The target was a bacterial carboxymuconolactone decarboxylase-like domain-containing protein.

Target sequence: MMNLEILKTVEKKYLLSLICAAAVLRLDDNLEELILLAKRKRIPNKKLYEALLQNYLFAGYPSAIISLKILNKLVRFTAKDSIDDMNLYHFRKRGEKNCKAIYGNKYDKLIANVNSFSPELAGWLVLEGYGKVLGRKGLSLKERELCIVSILTALKFEDQLYSHINGAIRVGASVKEIEEVIKNLSLLGKKSLTGFGKKVLEKYIKSKGA

Starting minibinder sequence: SLSIEERDARTLELMGMMRAALAAGDVDAATDNMVQILDVWNGGDDDDDDDDDDAGRPPTISAQIDVLLAQLFEQMR

Backbone model:
């Protein structure tokens, strides 16, 4: 069970990823506690908004609506502070740039694979996922990737987690930071998730270190 | 924007309201009071990402905030 003294031991930079996990798991009491703690530690309101907004890519609109309503009760935030008025051309260019940063030389193969069973999803991943949403200002790609590692661990998406561990490292995260993101999920009472995440990270490290 | 004295006075007022809400078991009111307390010191500046978790608050104010936050978390459960 989380209490304030244990929660205060979480480094400020790992609170967003933990918040994202609580949100996609529908641990709404923990989500409220963590948002209040993040506000107590002076995490900017815009970072909280951006972290919870992107969750719809992973857990869908209903989950994101619940999380953003909770945020709106706890953090005074106006929509005009985060308006992103970009068109589809700019979303596509931004998405291609971000995909290459995260996936590197594996980008073409990953998109071709998705295209082989869903051309629409292959296009939407680039345009909407990496262009419209993950390309927004307010969180760096590193911050976004650490949040995504937390989300994918929480949802137990093994192959996607492996890919985003690699992506997080490519955009500047360390193995230690990824370990901390995964370890902190134990604070939500989800020790099986930390075991899952640790095994995927170990698999990744073995594949790169051997 | 509020002076330091005005922020102190507003914080103490909100803390009194929050203690009353907690005594009544009114978690929603206590939560609203805590949000307002934190807003007194944090303001709307989203660019400040330094390590000063206390936002320049006097240490006694920060300690009292942490006591009230812990009490709120206990009632949320």
């Amino acid at each position: 069970m989380m209490n304030l003294e244990i929660l205060k031991t979480v480094e400020k930079k790992y609170l967003l990823s933990l918040i994202c996990a609580a949100a996609v798991l529908r641990l709404d009491d923990n989500l409220e506690e963590l948002i209040l703690l993040a506000k107590r530690k002076r995490i900017p309101n815009k970072k909280l908004y951006e972290a919870l907004l992107q969750n719809y890519l992973f857990a869908g609109y209903p989950s994101a609506i619940i999380s953003l309503k909770i945020l709106n009760k706890l953090v005074r935030f106006t929509a005009k502070d985060s308006i992103d008025d970009m068109n589809l051309y700019h979303f596509r260019k931004r998405g291609e740039k971000n995909c290459k940063a995260i996936y590197g030389n594996k980008y073409d193969k990953l998109i071709a694979n998705v295209n082989s069973f869903s051309p629409e999803l292959a296009g939407w991943l680039v345009l909407e996922g990496y262009g419209k949403v993950l390309g927004r200002k307010g969180l760096s790609l590193k911050e976004r990737e650490l949040c995504i590692v937390s989300i994918l661990t929480a949802l137990k998406f093994e192959d996607q987690l492996y890919s985003h561990i690699n992506g997080a490292i490519r955009v500047g995260a360390s193995v230690k930071e990824i370990e901390e993101v995964i370890k902190n999920l134990s604070l939500l009472g989800k020790k099986s998730l930390t075991g899952f995440g640790k095994k995927v990270l170990e698999k990744y490290i073995k594949s790169k270190g051997a | 924007s509020l002076s330091i004295e005005e922020r102190d006075a507003r914080t103490l007022e909100l803390m009194g309201m929050m203690r009353a809400a907690l005594a009544a078991g009114d978690v929603d009111a206590a939560t609203d009071n805590m949000v307002q307390i934190l807003d007194v010191w944090n303001g709307g500046d989203d660019d400040d990402d330094d390590d000063d978790d206390d936002a320049g608050r006097p240490p006694t104010i920060s300690a009292q905030i942490d006591v009230l936050l812990a009490q709120l978390f206990e009632q949320m459960r």

All structures and effects came from comparing predicted complexes, and none was measured.

## Mutant 1

With R77→L at the binder's C terminus, the modelled interface improved. The arginine had lain against target M1 and M2, hydrogen-bonded to the M2 backbone and formed a salt bridge with target E33. Leucine kept only the contact with M1, a suitably nonpolar partner. The binder's long acidic loop also rearranged around target R42, so the gain may not have been purely local. This mutant became the parent.

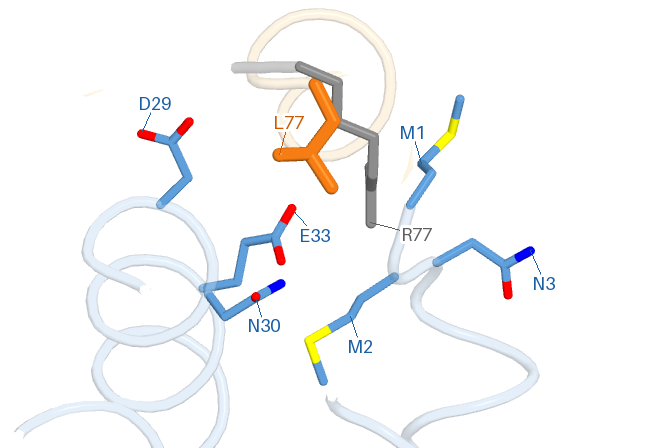
R77→L near target M1, M2 and E33, with the old side chain in gray, the new one in orange and target residues in blue. Here and below, any dashes link polar atoms that lie close in one sampled model; the text counts only contacts that most of the models share.

## Mutant 2

Predicted affinity fell with T31→R + D46→V + D49→E + S62→W. Binder R31, in helix 2, gained a salt bridge to target E32, while V46 in the loop only grazed the target. E49 lost the aspartate's contact with target P44 and its salt bridge to K47. In helix 3, W62 rested on target R40 without the hydrogen bonds serine had made. The lost polar contacts plausibly outweighed the new one, though no single substitution could be blamed.

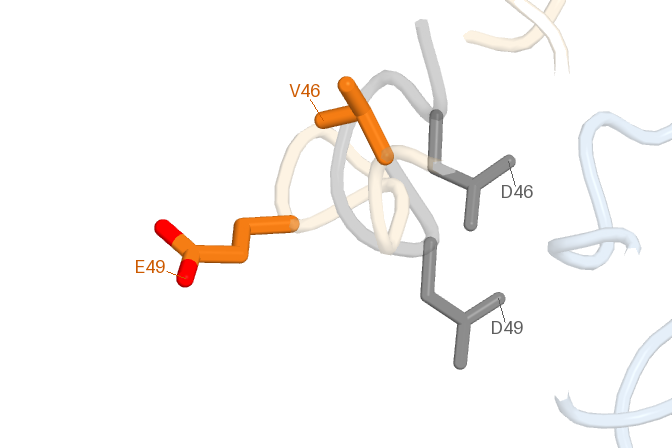
D49→E and D46→V, with the old binder laid onto the new pose and no target residue near enough to draw.

## Mutant 3

L38→Y + F73→R was predicted to impair binding severely. In the parent, L38 of helix 2 lay against target K39 and R40, and F73 of helix 3 sat among target L4, L7, E33 and L36. The mutant could not be placed reliably on the target. A charge among three leucines was a likely liability, although the bulkier tyrosine may have contributed.

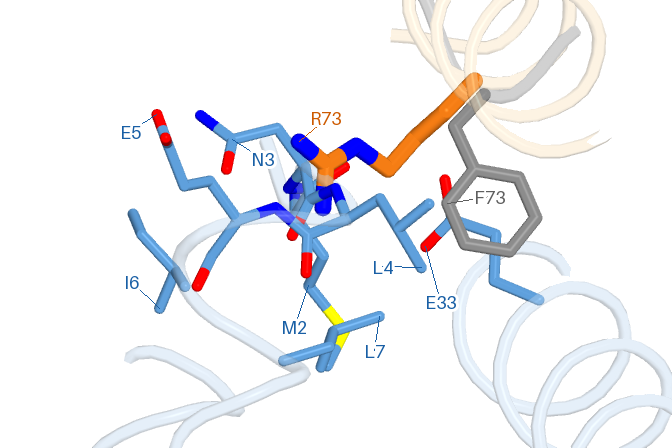
F73→R superimposed on the parent's pose, near target L4, L7 and E33.

## Mutant 4

Computed binding went down sharply with L38→A + M76→Q. Alanine still reached target K39 but no longer R40, and in helix 3 glutamine replaced methionine's packing against target E32 with a hydrogen bond. Binder N42 also lost its hydrogen bond to the K39 backbone, and two loop contacts disappeared. Both substitutions removed nonpolar surface, which may have been needed to cover the hydrocarbon stems of the target's charged side chains.

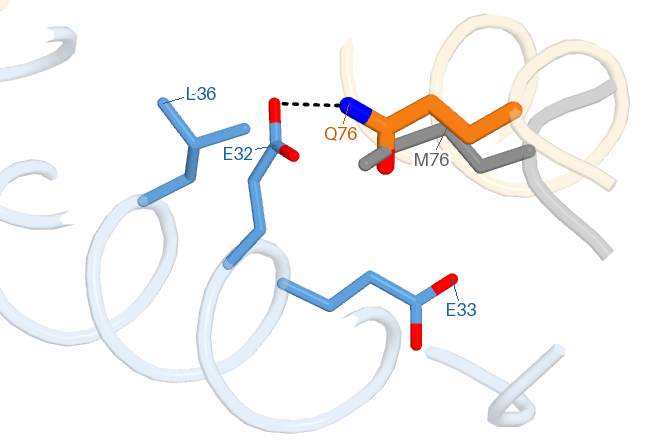
M76→Q beside target E32, E33 and L36.

## Mutant 5

The loop substitution D47→N left predicted affinity essentially unchanged. Aspartate had only brushed target R42, and asparagine found no lasting partner. Although binder D49 lost its salt bridge to target K47, the charge at position 47 appeared dispensable. The parent was retained.

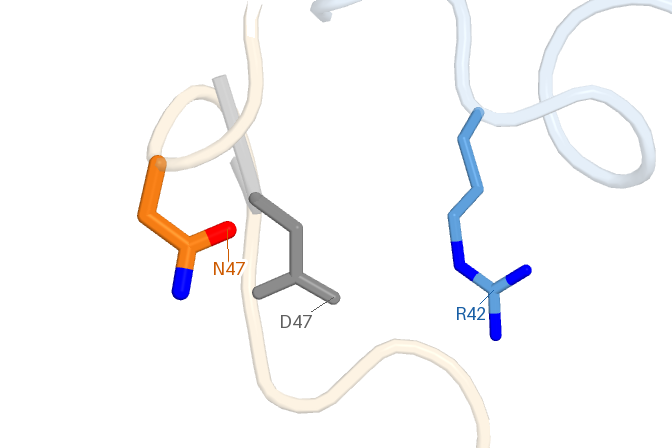
D47→N with target R42.

## Mutant 6

The modelled interface deteriorated greatly with L38→Y + A70→I, and no dependable binding pose emerged. Both substitutions enlarged side chains already in contact, L38 with target K39 and R40, and A70 of helix 3 with target L4. Crowding at either site was a reasonable inference, but neither substitution was tested alone.

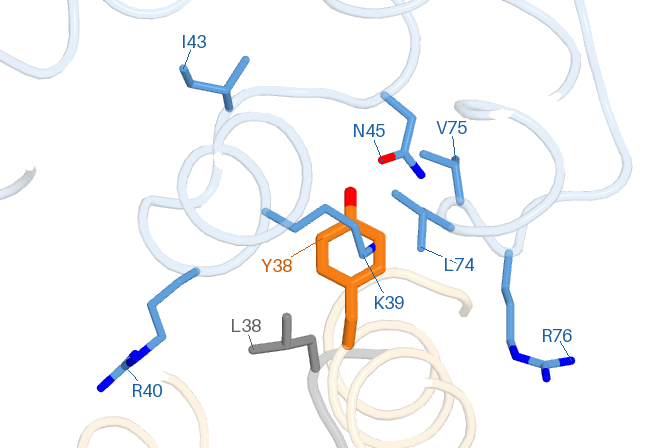
L38→Y overlaid on the parent's pose, near target K39, R40 and L74.

## Mutant 7

E74→Y, in helix 3, was computed to be strongly unfavorable. The glutamate had made only glancing contact with target M1, yet its replacement left the binder's placement uncertain. So slight a contact did not explain so large an effect.

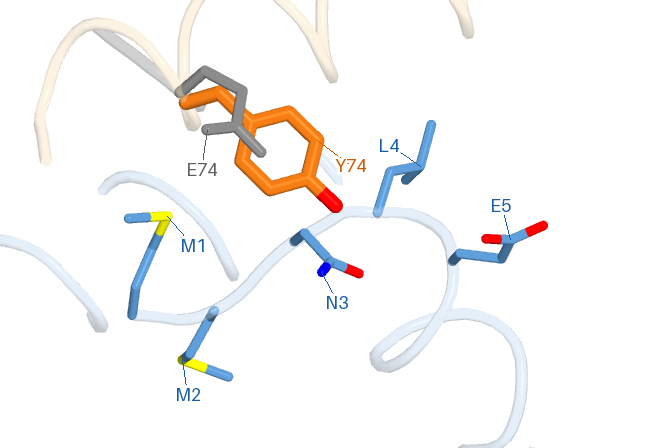
E74→Y set on the parent's pose, beside target residues M1 to E5.

## Mutant 8

Predicted affinity rose with S3→T + D46→P. Position 3, near the binder's N terminus, had no persistent target contact before or after. In the loop, D46 had scarcely reached target P44, whereas proline settled against both R42 and P44. The loop's salt bridges shifted too: binder D48 and D50 paired with target K47 and R42 in place of D49 and D54, though D48 also approached the like charge of target E143.

Proline, which adds nonpolar surface and restricts the backbone, was the likelier contributor, but the pair was not separated. Both substitutions were carried forward.

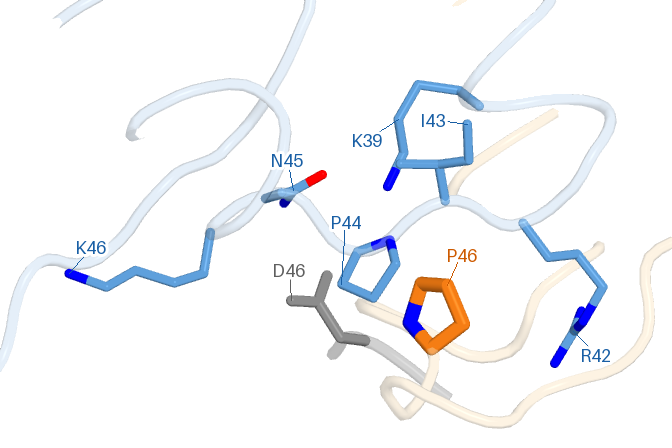
D46→P with target R42, P44 and N45.

## Mutant 9

F73→K made computed binding drop steeply. The ring that had contacted target L4, L7, E33 and L36 was gone, and no convincing complex was predicted. Lysine might in principle have paired with E33, but this single substitution suggested that the leucines set the site's preference for a hydrophobic partner.

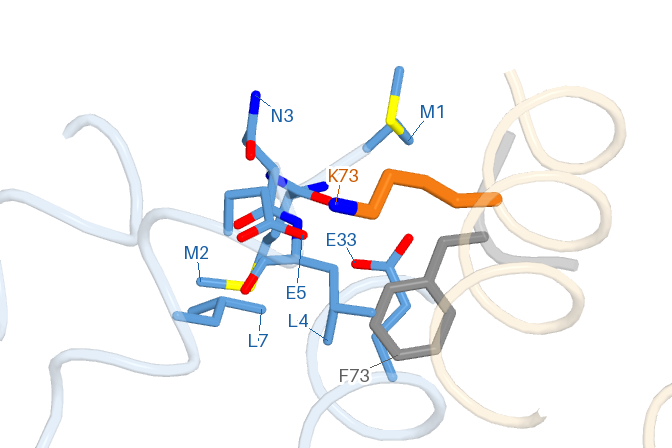
F73→K superimposed on the parent's pose, near target L4, L7 and E33.

## Mutant 10

With L38→E + F73→M, predicted affinity fell far below the parent's, and the new contacts could not be assigned. Glutamate offered a complementary charge to target R40, against which L38 had rested, and methionine kept position 73 nonpolar for the target's leucines. The shapes of the original side chains may therefore have mattered, although the loss could not be divided between them.

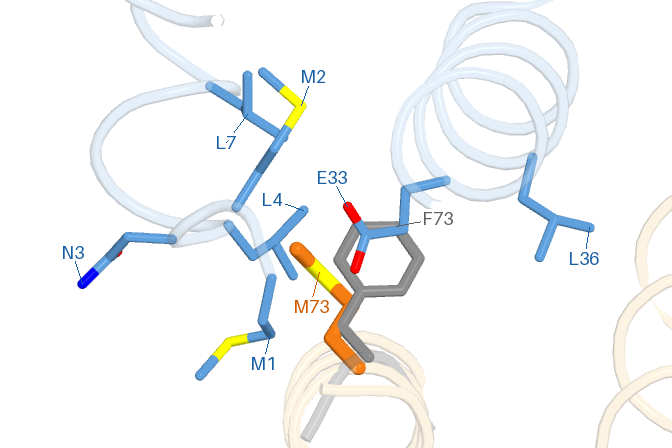
F73→M overlaid on the parent's pose, among target L4, L7, E33 and L36.

## Mutant 11

The reversion L77→R was predicted to impair binding. Arginine gave up leucine's packing against target M1 and regained the hydrogen bond to the M2 backbone and the salt bridge with E33. Meanwhile the loop contacts shifted, and binder S62 lost its hydrogen bonds to target R40. As in the first mutant, the terminal polar contacts seemed to bring no net benefit, and leucine stayed in the parent.

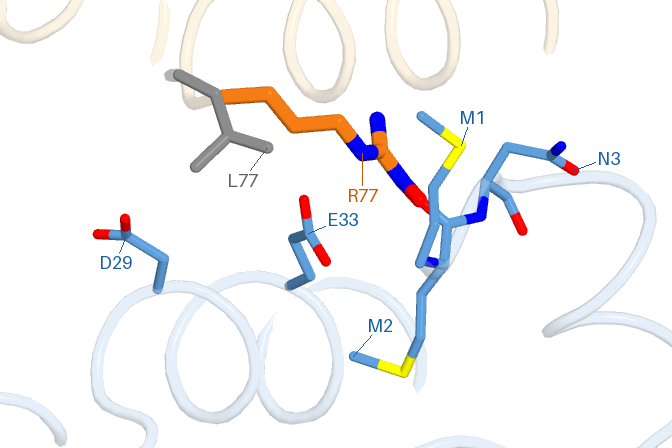
L77→R beside target M1, M2 and E33.

## Mutant 12

The modelled interface deteriorated with P46→L. Leucine touched the same target residues as proline, R42 and P44, and binder D48 even moved clear of target E143. The contacts thus gave no reason for the loss, which hinted that proline's value lay in shaping the loop backbone.

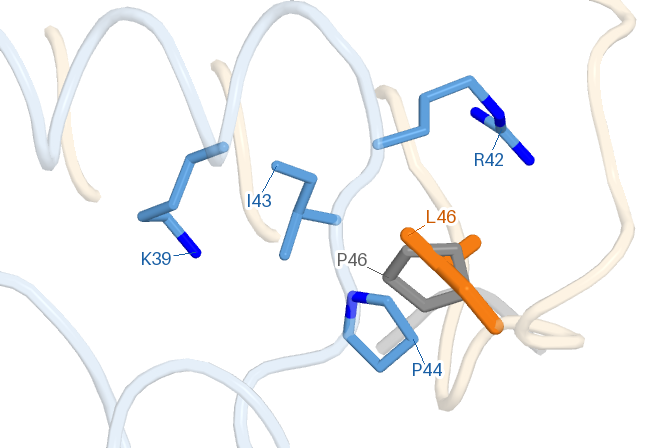
P46→L next to target R42 and P44.

## Mutant 13

D47→N + D50→V + D53→P + L77→R was computed to be favorable. In the loop, N47 replaced a marginal contact with target P44 by a hydrogen bond to the backbone of target K46. V50 gave up a salt bridge to target R42 but still lay against it and kept a backbone hydrogen bond to target K12. P53 packed against target K41 and R42, where aspartate had only skimmed R42. Binder P46 also gained a backbone-to-backbone hydrogen bond with target N45.

At the terminus, R77 simply rested on target M1, as leucine had. Since D47→N alone had been neutral in an earlier parent and L77→R alone unfavorable, a closer fit at positions 50 and 53 was a plausible but unproven source of the gain. All four substitutions passed into the new parent.

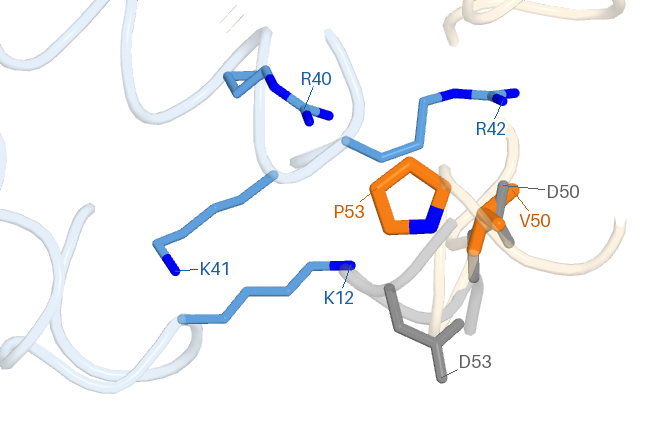
D50→V and D53→P with target K12, R40, K41 and R42.

## Mutant 14

Computed binding went down markedly with L72→Q + R77→E, leaving no trustworthy pose. L72 of helix 3 had lightly touched target L36, and R77 had lain on target M1. Glutamine may have disturbed the binder's own helix packing, or glutamate may have been repelled by target E33, but these explanations could not be distinguished.

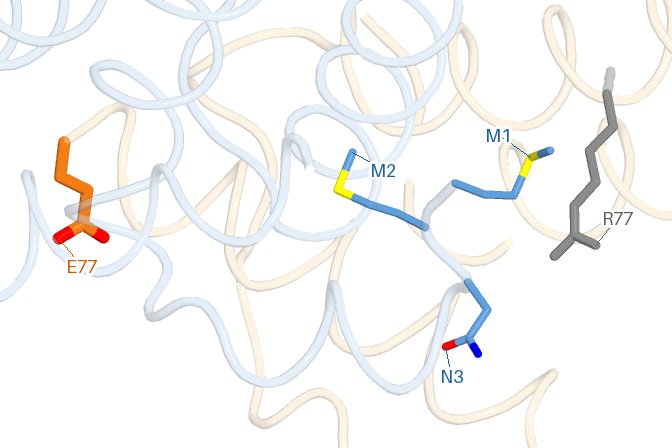
R77→E set on the parent's pose, beside target M1, M2 and N3.

## Mutant 15

D32→E + D48→M + D49→L + D66→W was predicted to impair binding greatly, and the binder had no well-defined position. D32 in helix 2 and D48 in the loop had made little or no contact. By contrast, D49 had formed salt bridges with target K12 and K47, and D66 of helix 3 with target K8 and R40. Nonpolar replacements could not supply those pairings, a likely though unisolated cause.

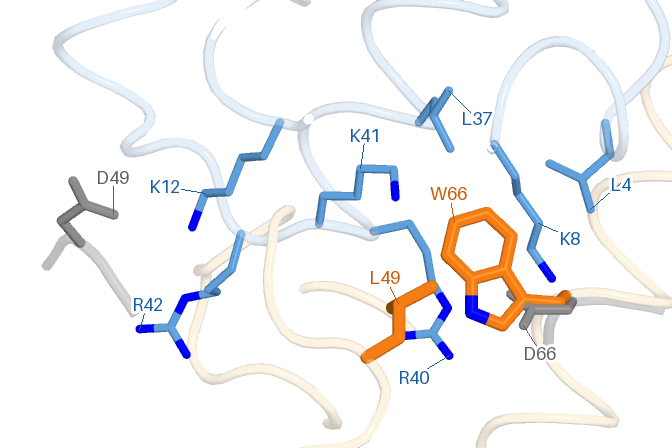
D66→W and D49→L superimposed on the parent's pose, near target K8, K12, R40 and R42.

## Mutant 16

Predicted affinity fell steeply with F73→Q. Glutamine retained contact with target E33 but lost the phenylalanine's contacts with L4, L7 and L36. Together with the lysine result, this pointed to coverage of the target's leucines as the main role of position 73.

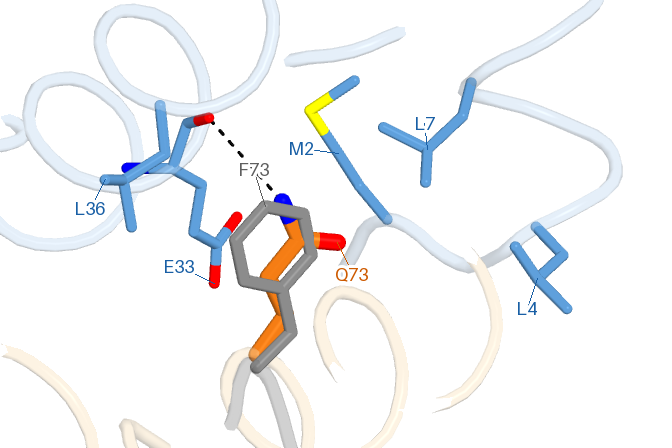
F73→Q among target L4, L7, E33 and L36.

## Mutant 17

Computed binding held about level with D32→W. Neither side chain engaged the target steadily from this helix 2 position, which probably explained its tolerance of such different chemistry. The substitution was not kept.

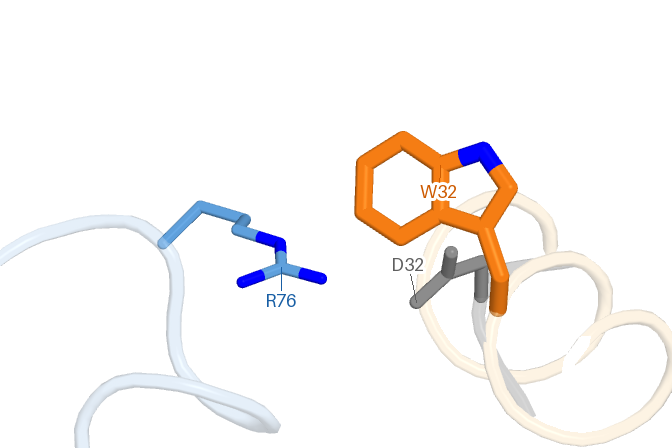
D32→W with target R76.

## Recognition of the target

Mutant 13 was the best design overall, with predicted binding far better than at the start and a confidently modelled interface. It carried S3→T + D46→P + D47→N + D50→V + D53→P, position 77 having returned to arginine.

Final sequence: SLTIEERDARTLELMGMMRAALAAGDVDAATDNMVQILDVWNGGDPNDDVDDPDAGRPPTISAQIDVLLAQLFEQMR

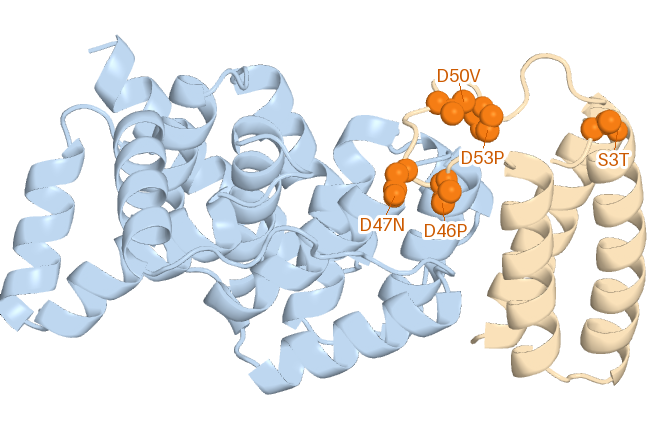
The final complex, with the target in pale blue, the binder in pale orange and side chains that differ from the start as orange spheres.

The predictions favored a hydrophobic face on binder helix 3, with F73 covering target L4, L7 and L36, and L69 and the small A70 alongside. Around target K39 and R40, the best design kept leucine at 38 and hydrogen bonds from N42 and S62. Its aspartates at 49 and 66 paired with the target's basic residues. Elsewhere in the loop, the predictions favored less charge and a more constrained backbone: proline at 46, and N47, V50 and P53 as a group, fitted along target K41 to K46. At 77, leucine was preferred to arginine in direct comparisons, though arginine was accommodated when it lay against target M1.

The clearest things to avoid were a polar or charged residue at binder position 73, tyrosine at 74 and, less severely, leucine in place of P46. Replacing L38, D49, S62, D66, A70, L72 or M76 was also computed to be unfavorable, but only in combinations that left the individual costs unknown.